The target is FlhE, a flagellar protein from Enterobacterales, and the sequence here may be just one domain of it. The site is a stretch of strands bordered by loops, and the binder, a 65-residue minibinder, lays two helices against it.

Target sequence: MKSALPALLLMLPIAVHASHGGAWSSQSFGGVISRGQQEITSRPLQPGAPLPASATAARVAWRITPDSAPPPDLKITLCSRGRCMALPALAGEQTLPSSFPADGPFRFIYSTVTRGSLQPALTILSNQLTVNYRTGALLR

Starting binder: DDDIAGLSPGAREHERTKRRIMKILAKMQAYYQDLIDDSDSGEFRRLYQARIDTLEDMLEIVLAA

Structure prediction before any mutation:
Amino acid sequence: MKSALPALLLMLPIAVHASHGGAWSSQSFGGVISRGQQEITSRPLQPGAPLPASATAARVAWRITPDSAPPPDLKITLCSRGRCMALPALAGEQTLPSSFPADGPFRFIYSTVTRGSLQPALTILSNQLTVNYRTGALLR
Amino acid sequence: DDDIAGLSPGAREHERTKRRIMKILAKMQAYYQDLIDDSDSGEFRRLYQARIDTLEDMLEIVLAA
Repeated sequence: MKSALPALLLMLPIAVHASHGGAWSSQSFGGVISRGQQEITSRPLQPGAPLPASATAARVAWRITPDSAPPPDLKITLCSRGRCMALPALAGEQTLPSSFPADGPFRFIYSTVTRGSLQPALTILSNQLTVNYRTGALLR
Repeated sequence: DDDIAGLSPGAREHERTKRRIMKILAKMQAYYQDLIDDSDSGEFRRLYQARIDTLEDMLEIVLAA
């Protein structure tokens, strides 16, 4: 399927000023998956500076870089403060429900249902996250 | 590999070296996790966890390089 539009990746810069909102990006080491049925969690990803108090989540984009082809049953979940969403691929962009905090912290969680050990182990060298958020009226 | 093919030759070599170093550090981290999983000593588990934490700090430094 060739329907993943490049325009979705380009929308990240558009959210900056014209739409009363902004974006932040962060990355971290993902972890090592050496056994099936275990969950591996990345360090938290969060903005480098506080967001406006009115910020609400709008979209998320991600890119995960493994050191080798992952098993086909690799499960990828993005979580923040008790809210989680499944990610369908190593890279993409989708709506981030406003029930997620715009400022995270977010964590990537990896697992596989493969029984026994993975030989060789899969290393997630990096996971990049970009969060687009909207802001409301600034006045009280 | 293919995700770095668009980089200049120097940038590709930098990225390959970075990834090689990260794989070595990640393998060391996994080794200490196995020791934790096999240990019933609180003292040794805390020691191994401190090594894991240090290795993860190194991984983050290399990633940002």

On the target, the strands present F29, V32 and L125 among polar residues such as Q27, S28, T123 and S126, while the loops supply the charges of R35, R43 and D67. Every structure and outcome here is a computed prediction, with no experiment behind it. Each round edits the baseline, the best design so far, and is compared with it.

Round 1 makes D53→A and L63→I, both in the binder's second helix. D53 only grazes the target's R43, while L63 rests on its Q27, S28 and S126. Predicted affinity is sharply down, and the baseline stays. No reliable pose emerges, so there are no new contacts to read. Isoleucine branches closer to the backbone than leucine and may fit poorly here, but either edit could be responsible.

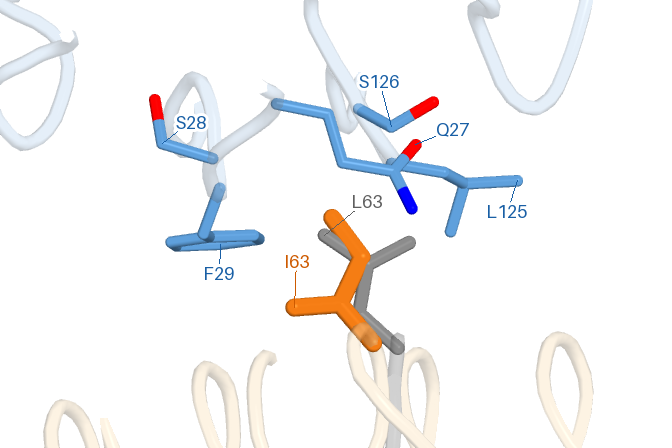
L63→I beside target Q27, S28, F29, L125 and S126, with the old side chain gray, the new one orange and target residues blue. Each close-up shows one of several predicted models, with close polar atoms joined by dashes; a bond that most other predictions lack is treated as absent in the text.

Round 2 tries L47→M, at a second-helix position with no lasting target contact. When you put methionine there, predicted affinity holds, and the edit is not kept. M47 also stays clear of the target, so this swap of hydrophobic side chains probably matters little to the interface.

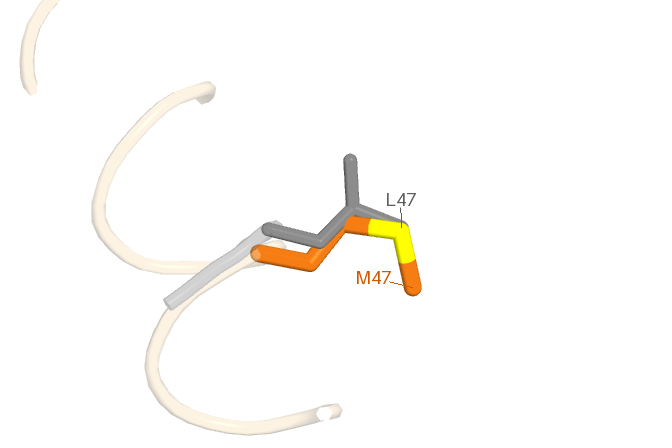
L47→M, with no target residue near enough to draw.

Round 3 pairs Q29→Y in the first helix with L63→K. The binder's Q29 brushes the target's F29 and V32, and L63 lies against Q27, S28 and S126. For this pair the predicted binding verdict is unfavorable, and both edits are dropped.

Y29 packs against the target's F29 and R43, and K63 keeps touching Q27 while hydrogen bonding to S126. But the pose shifts. The binder's K23 and L25 gain contacts, while its D57 loses a salt bridge to R43 and its E60 loses both S28 and a hydrogen bond to the F29 backbone. The gains apparently fail to cover those losses.

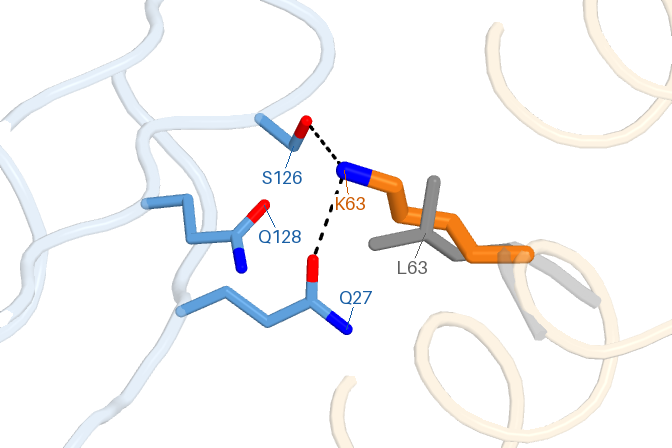
L63→K near target Q27, S126 and Q128, with the old binder laid onto the new pose.

Round 4 introduces K23→Y and L59→Y, one in each helix. K23 leans on the target's D67, and L59 on its F29. The affinity prediction is far down, with no dependable pose, so the baseline is unchanged. Two bulky rings may crowd the interface, though I can't separate their effects.

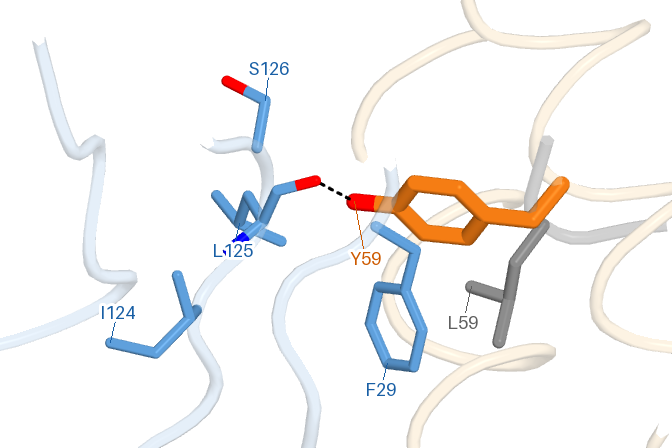
L59→Y near target F29, I124, L125 and S126.

Round 5 combines T54→I and E60→D in the second helix. T54 has no steady contact. E60 packs against the target's S28, F29 and R43 and hydrogen bonds to the F29 backbone. With these two in the binder, predicted affinity rises, and both go into the baseline.

I54 remains out of contact. D60 keeps S28 and the backbone hydrogen bond and now forms a salt bridge with R43. Elsewhere, the binder's K23 forms a salt bridge with D67, and its A30 settles on V32. The shorter acid may place its charge better against the arginine, but isoleucine could also help within the binder, and neither edit is tested alone.

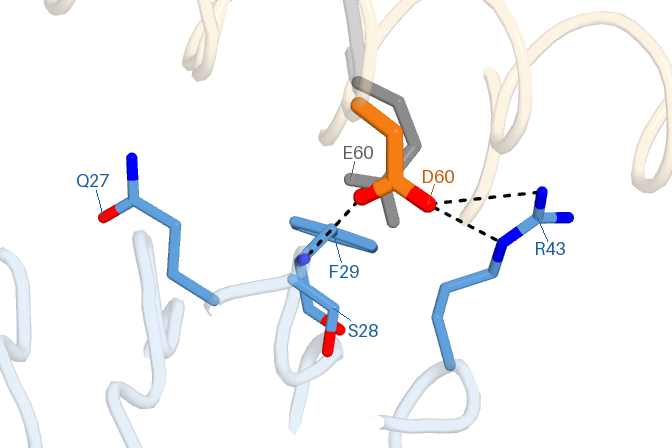
E60→D with target Q27, S28, F29 and R43.

Round 6 makes A26→L in the first helix, where the alanine touches the target's F29. Looking at this edit, the predicted binding verdict is favorable, and L26 joins the baseline.

The leucine reaches across F29, T123 and L125, and the binder's M22 now meets F29 too. Two salt bridges go, from binder D37 to target R35 and from binder E56 to target R43. My reading is that leucine fills hydrophobic space that a methyl group leaves open, and that this burial outweighs the lost charge pairs.

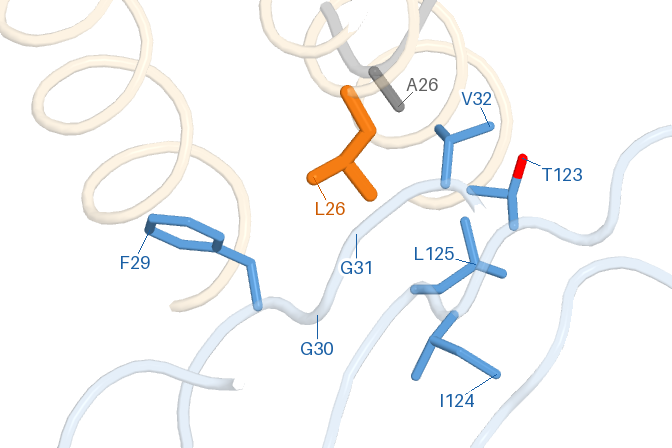
A26→L among target F29, G30, G31, V32, T123, I124 and L125.

Round 7 tests K23→A. The lysine now lies against the target's T123 and D67, forming a salt bridge with the latter. Predicted affinity is essentially flat, and K23 stays. The alanine only skims T123 and L125, so the salt bridge seems to contribute little, as is common for charge pairs exposed to water.

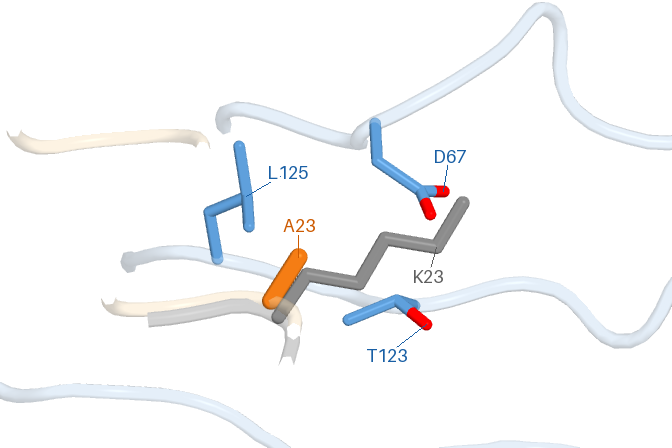
K23→A near target D67, T123 and L125.

Round 8 makes D53→N, at a position with no steady contact in the current baseline. When you swap the acid for its amide, predicted affinity barely moves, and the baseline stands. N53 makes no contact either. The charge looks dispensable, which points suspicion in round 1 toward L63→I, although alanine at 53 is never tested alone.

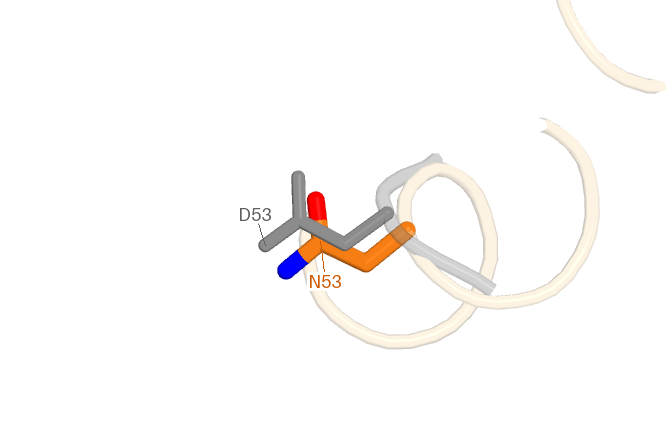
D53→N, with no target residue within drawing range.

Round 9 is L63→G, at the leucine that sits on the target's Q27 and S28. Here the predicted binding verdict is strongly unfavorable, no trustworthy pose is found, and L63 stays. Glycine removes the packing side chain and also tends to loosen a helix, and both effects may contribute.

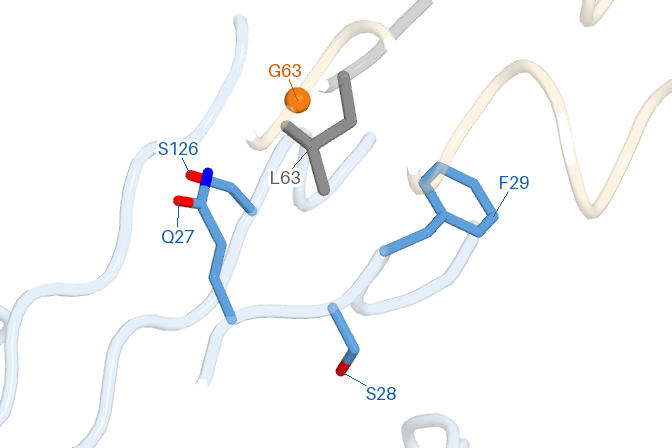
L63→G beside target Q27, S28, F29 and S126.

Round 10 combines K23→A with I24→T. K23 contacts the target's D67 and T123, while its neighbor I24 has no steady partner. The affinity prediction comes out level, and neither edit is carried forward. A23 just grazes D67, T123 and L125, T24 stays off the target, and the binder's D60 picks up F29. Again the lysine's salt bridge appears optional.

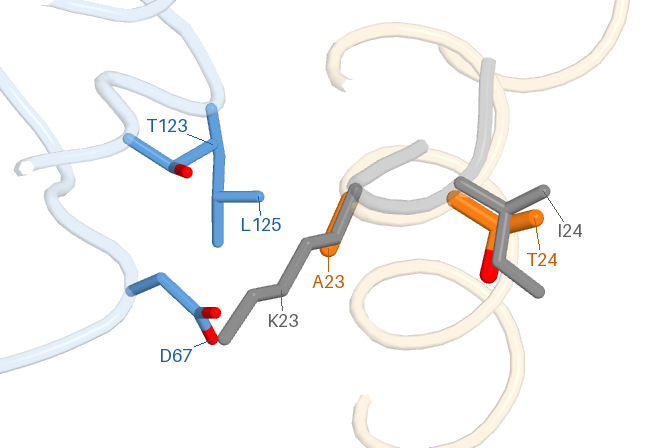
K23→A and I24→T, with target D67, T123 and L125.

Round 11 tries L63→Y, again at the leucine against the target's Q27 and S28. When you put tyrosine in, predicted affinity falls steeply, and the leucine is retained.

Y63 packs on Q27 and F29, and the binder's E56 regains its salt bridge to R43, but L26 loses F29. The larger ring may disturb the packing around that phenylalanine. Taken with glycine, this suggests that position 63 needs a particular size and shape.

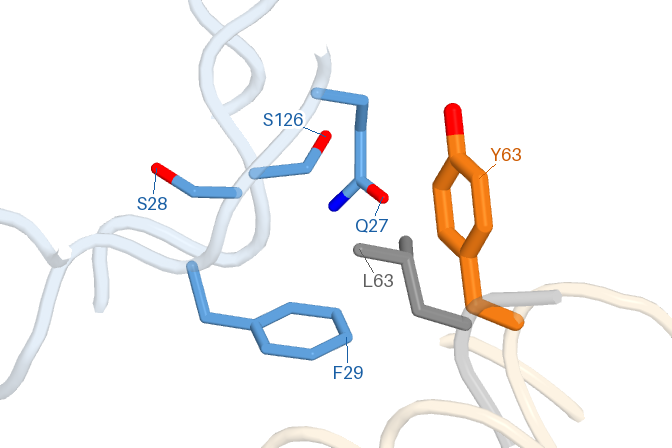
L63→Y beside target Q27, S28, F29 and S126.

Round 12 makes E13→A and Q29→K in the first helix. E13 has no steady contact, and the binder's Q29 only brushes the target's F29. The predicted verdict on binding is heavily unfavorable, with no credible pose, and both edits are discarded. The old contacts don't explain so large a drop. A lysine might be repelled by the target's R43, which tyrosine reaches from this position, but that is a guess.

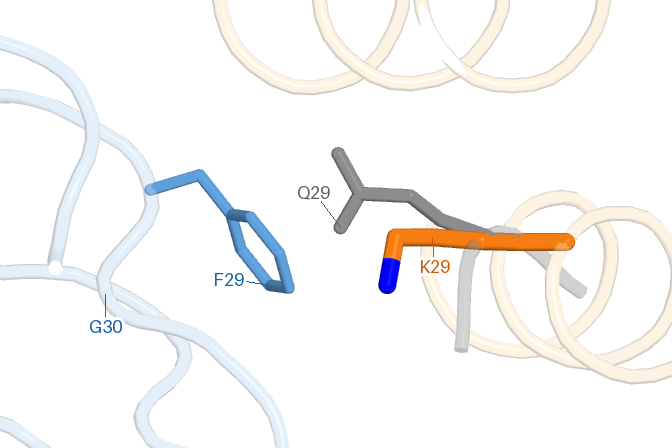
Q29→K near target F29 and G30.

Round 13 is F44→D, at a second-helix position that doesn't engage the target. Predicted affinity is about unchanged, and the baseline keeps F44. The aspartate makes no contact either, which probably explains why such a drastic chemical change goes unnoticed at the interface.

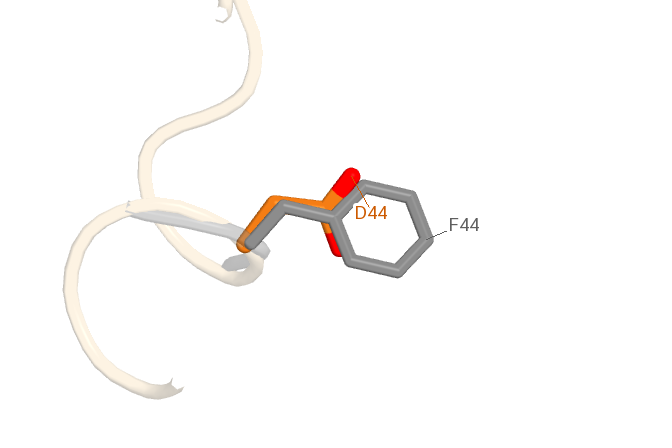
F44→D, with no target residue close enough to show.

Round 14 makes I4→L in the loop near the binder's N-terminus, where I4 has no stable target contact. With leucine in place, predicted affinity holds, and the edit is left behind. L4 is likewise out of contact, so there is presumably little for it to change.

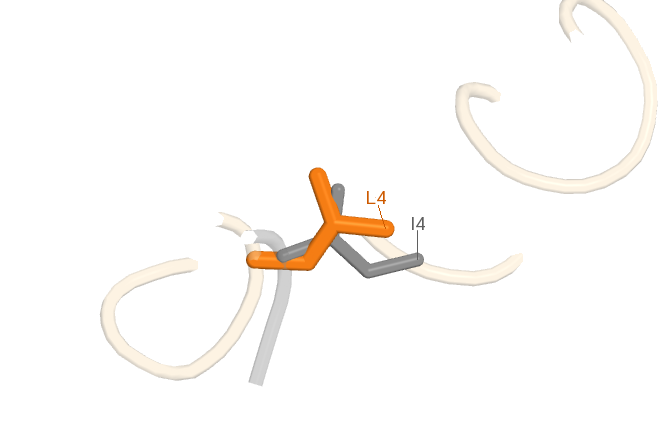
I4→L, with no target residue nearby to draw.

Round 15 pairs K23→E with E56→F. K23 has its salt bridge to the target's D67 and touches T123, and E56 rests on F29. Looking at the two together, the predicted binding verdict is unfavorable, and the baseline remains.

The binder adopts a different pose, in which E23 has no steady contact and F56 spreads over the target's F29, G30, G31, S42 and R43. Since alanine is tolerated at 23, losing the salt bridge is unlikely to be the whole cause. Repulsion between E23 and D67, or the new ring drawing the binder out of place, could account for it.

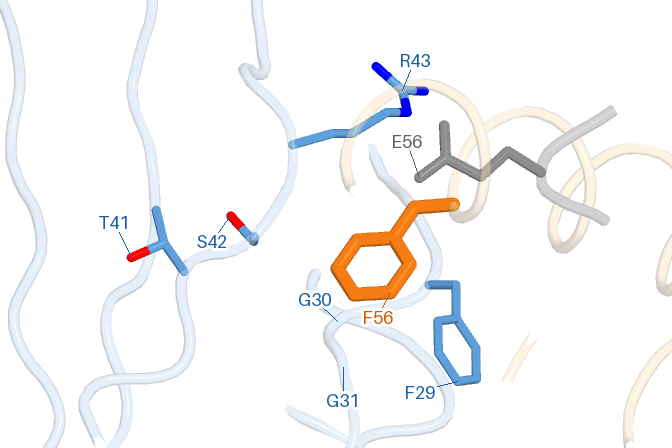
E56→F with target F29, G30, G31, T41, S42 and R43.

Round 16 makes L26→V and L63→S. L26 spans the target's F29, T123 and L125, and L63 lies on Q27 and S28. Predicted affinity drops a long way, and neither edit is kept.

The pose shifts, leaving V26 touching only V32. S63 meets F29 and makes hydrogen bonds involving the backbone with Q27 and L125. The binder's D57 and D60 gain contacts, but K23 loses D67 and A30 loses V32. The new polar contacts seem unable to replace the packing of two leucines, though the loss can't be divided between them.

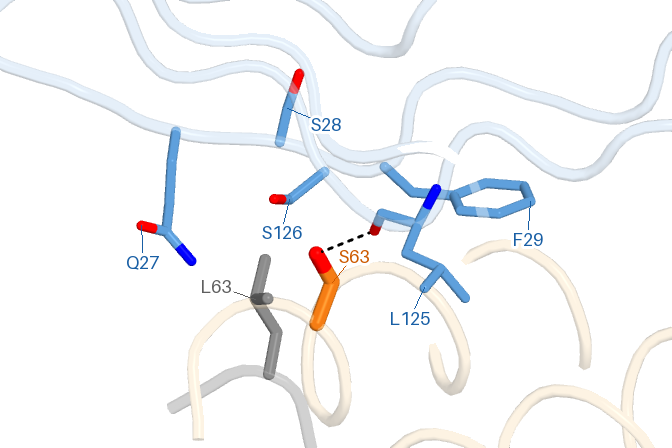
L63→S beside target Q27, S28, F29, L125 and S126.

The best design overall is the round 6 baseline, carrying T54→I, E60→D and A26→L. It is predicted to bind far better than the start, with a confidently modelled interface.

Final binder: DDDIAGLSPGAREHERTKRRIMKILLKMQAYYQDLIDDSDSGEFRRLYQARIDILEDMLDIVLAA

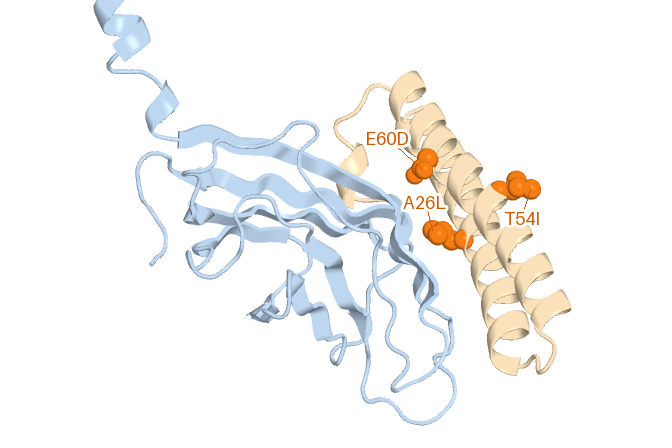
The whole final complex, with the target pale blue, the binder pale orange and the side chains that differ from the start as orange spheres.

For this target, the predictions favor hydrophobic packing around F29, supplied by the binder's M22, L26 and L59 along with the side chain of E56. Leucine at 26, which also reaches the target's T123 and L125, is the one gain traced to a single edit. Position 63 favors leucine against Q27 and S28: glycine and tyrosine each fare far worse alone, and every pair that changes it also loses ground.

Around that core, the favored design has R19 on the target's L125, a small A30 on V32, and acids at 34 and 60 paired with R35 and R43, with the support for aspartate at 60 shared with T54→I. Position 23 accepts lysine or alanine, and the substitutions tried at 4, 24, 44 and 47, along with asparagine at 53, make little difference. The predictions discourage shrinking or enlarging L63 and, on the weaker evidence of paired edits, valine at 26, aromatic rings at 23, 29, 56 or 59, lysine at 29, and an acid facing the target's D67.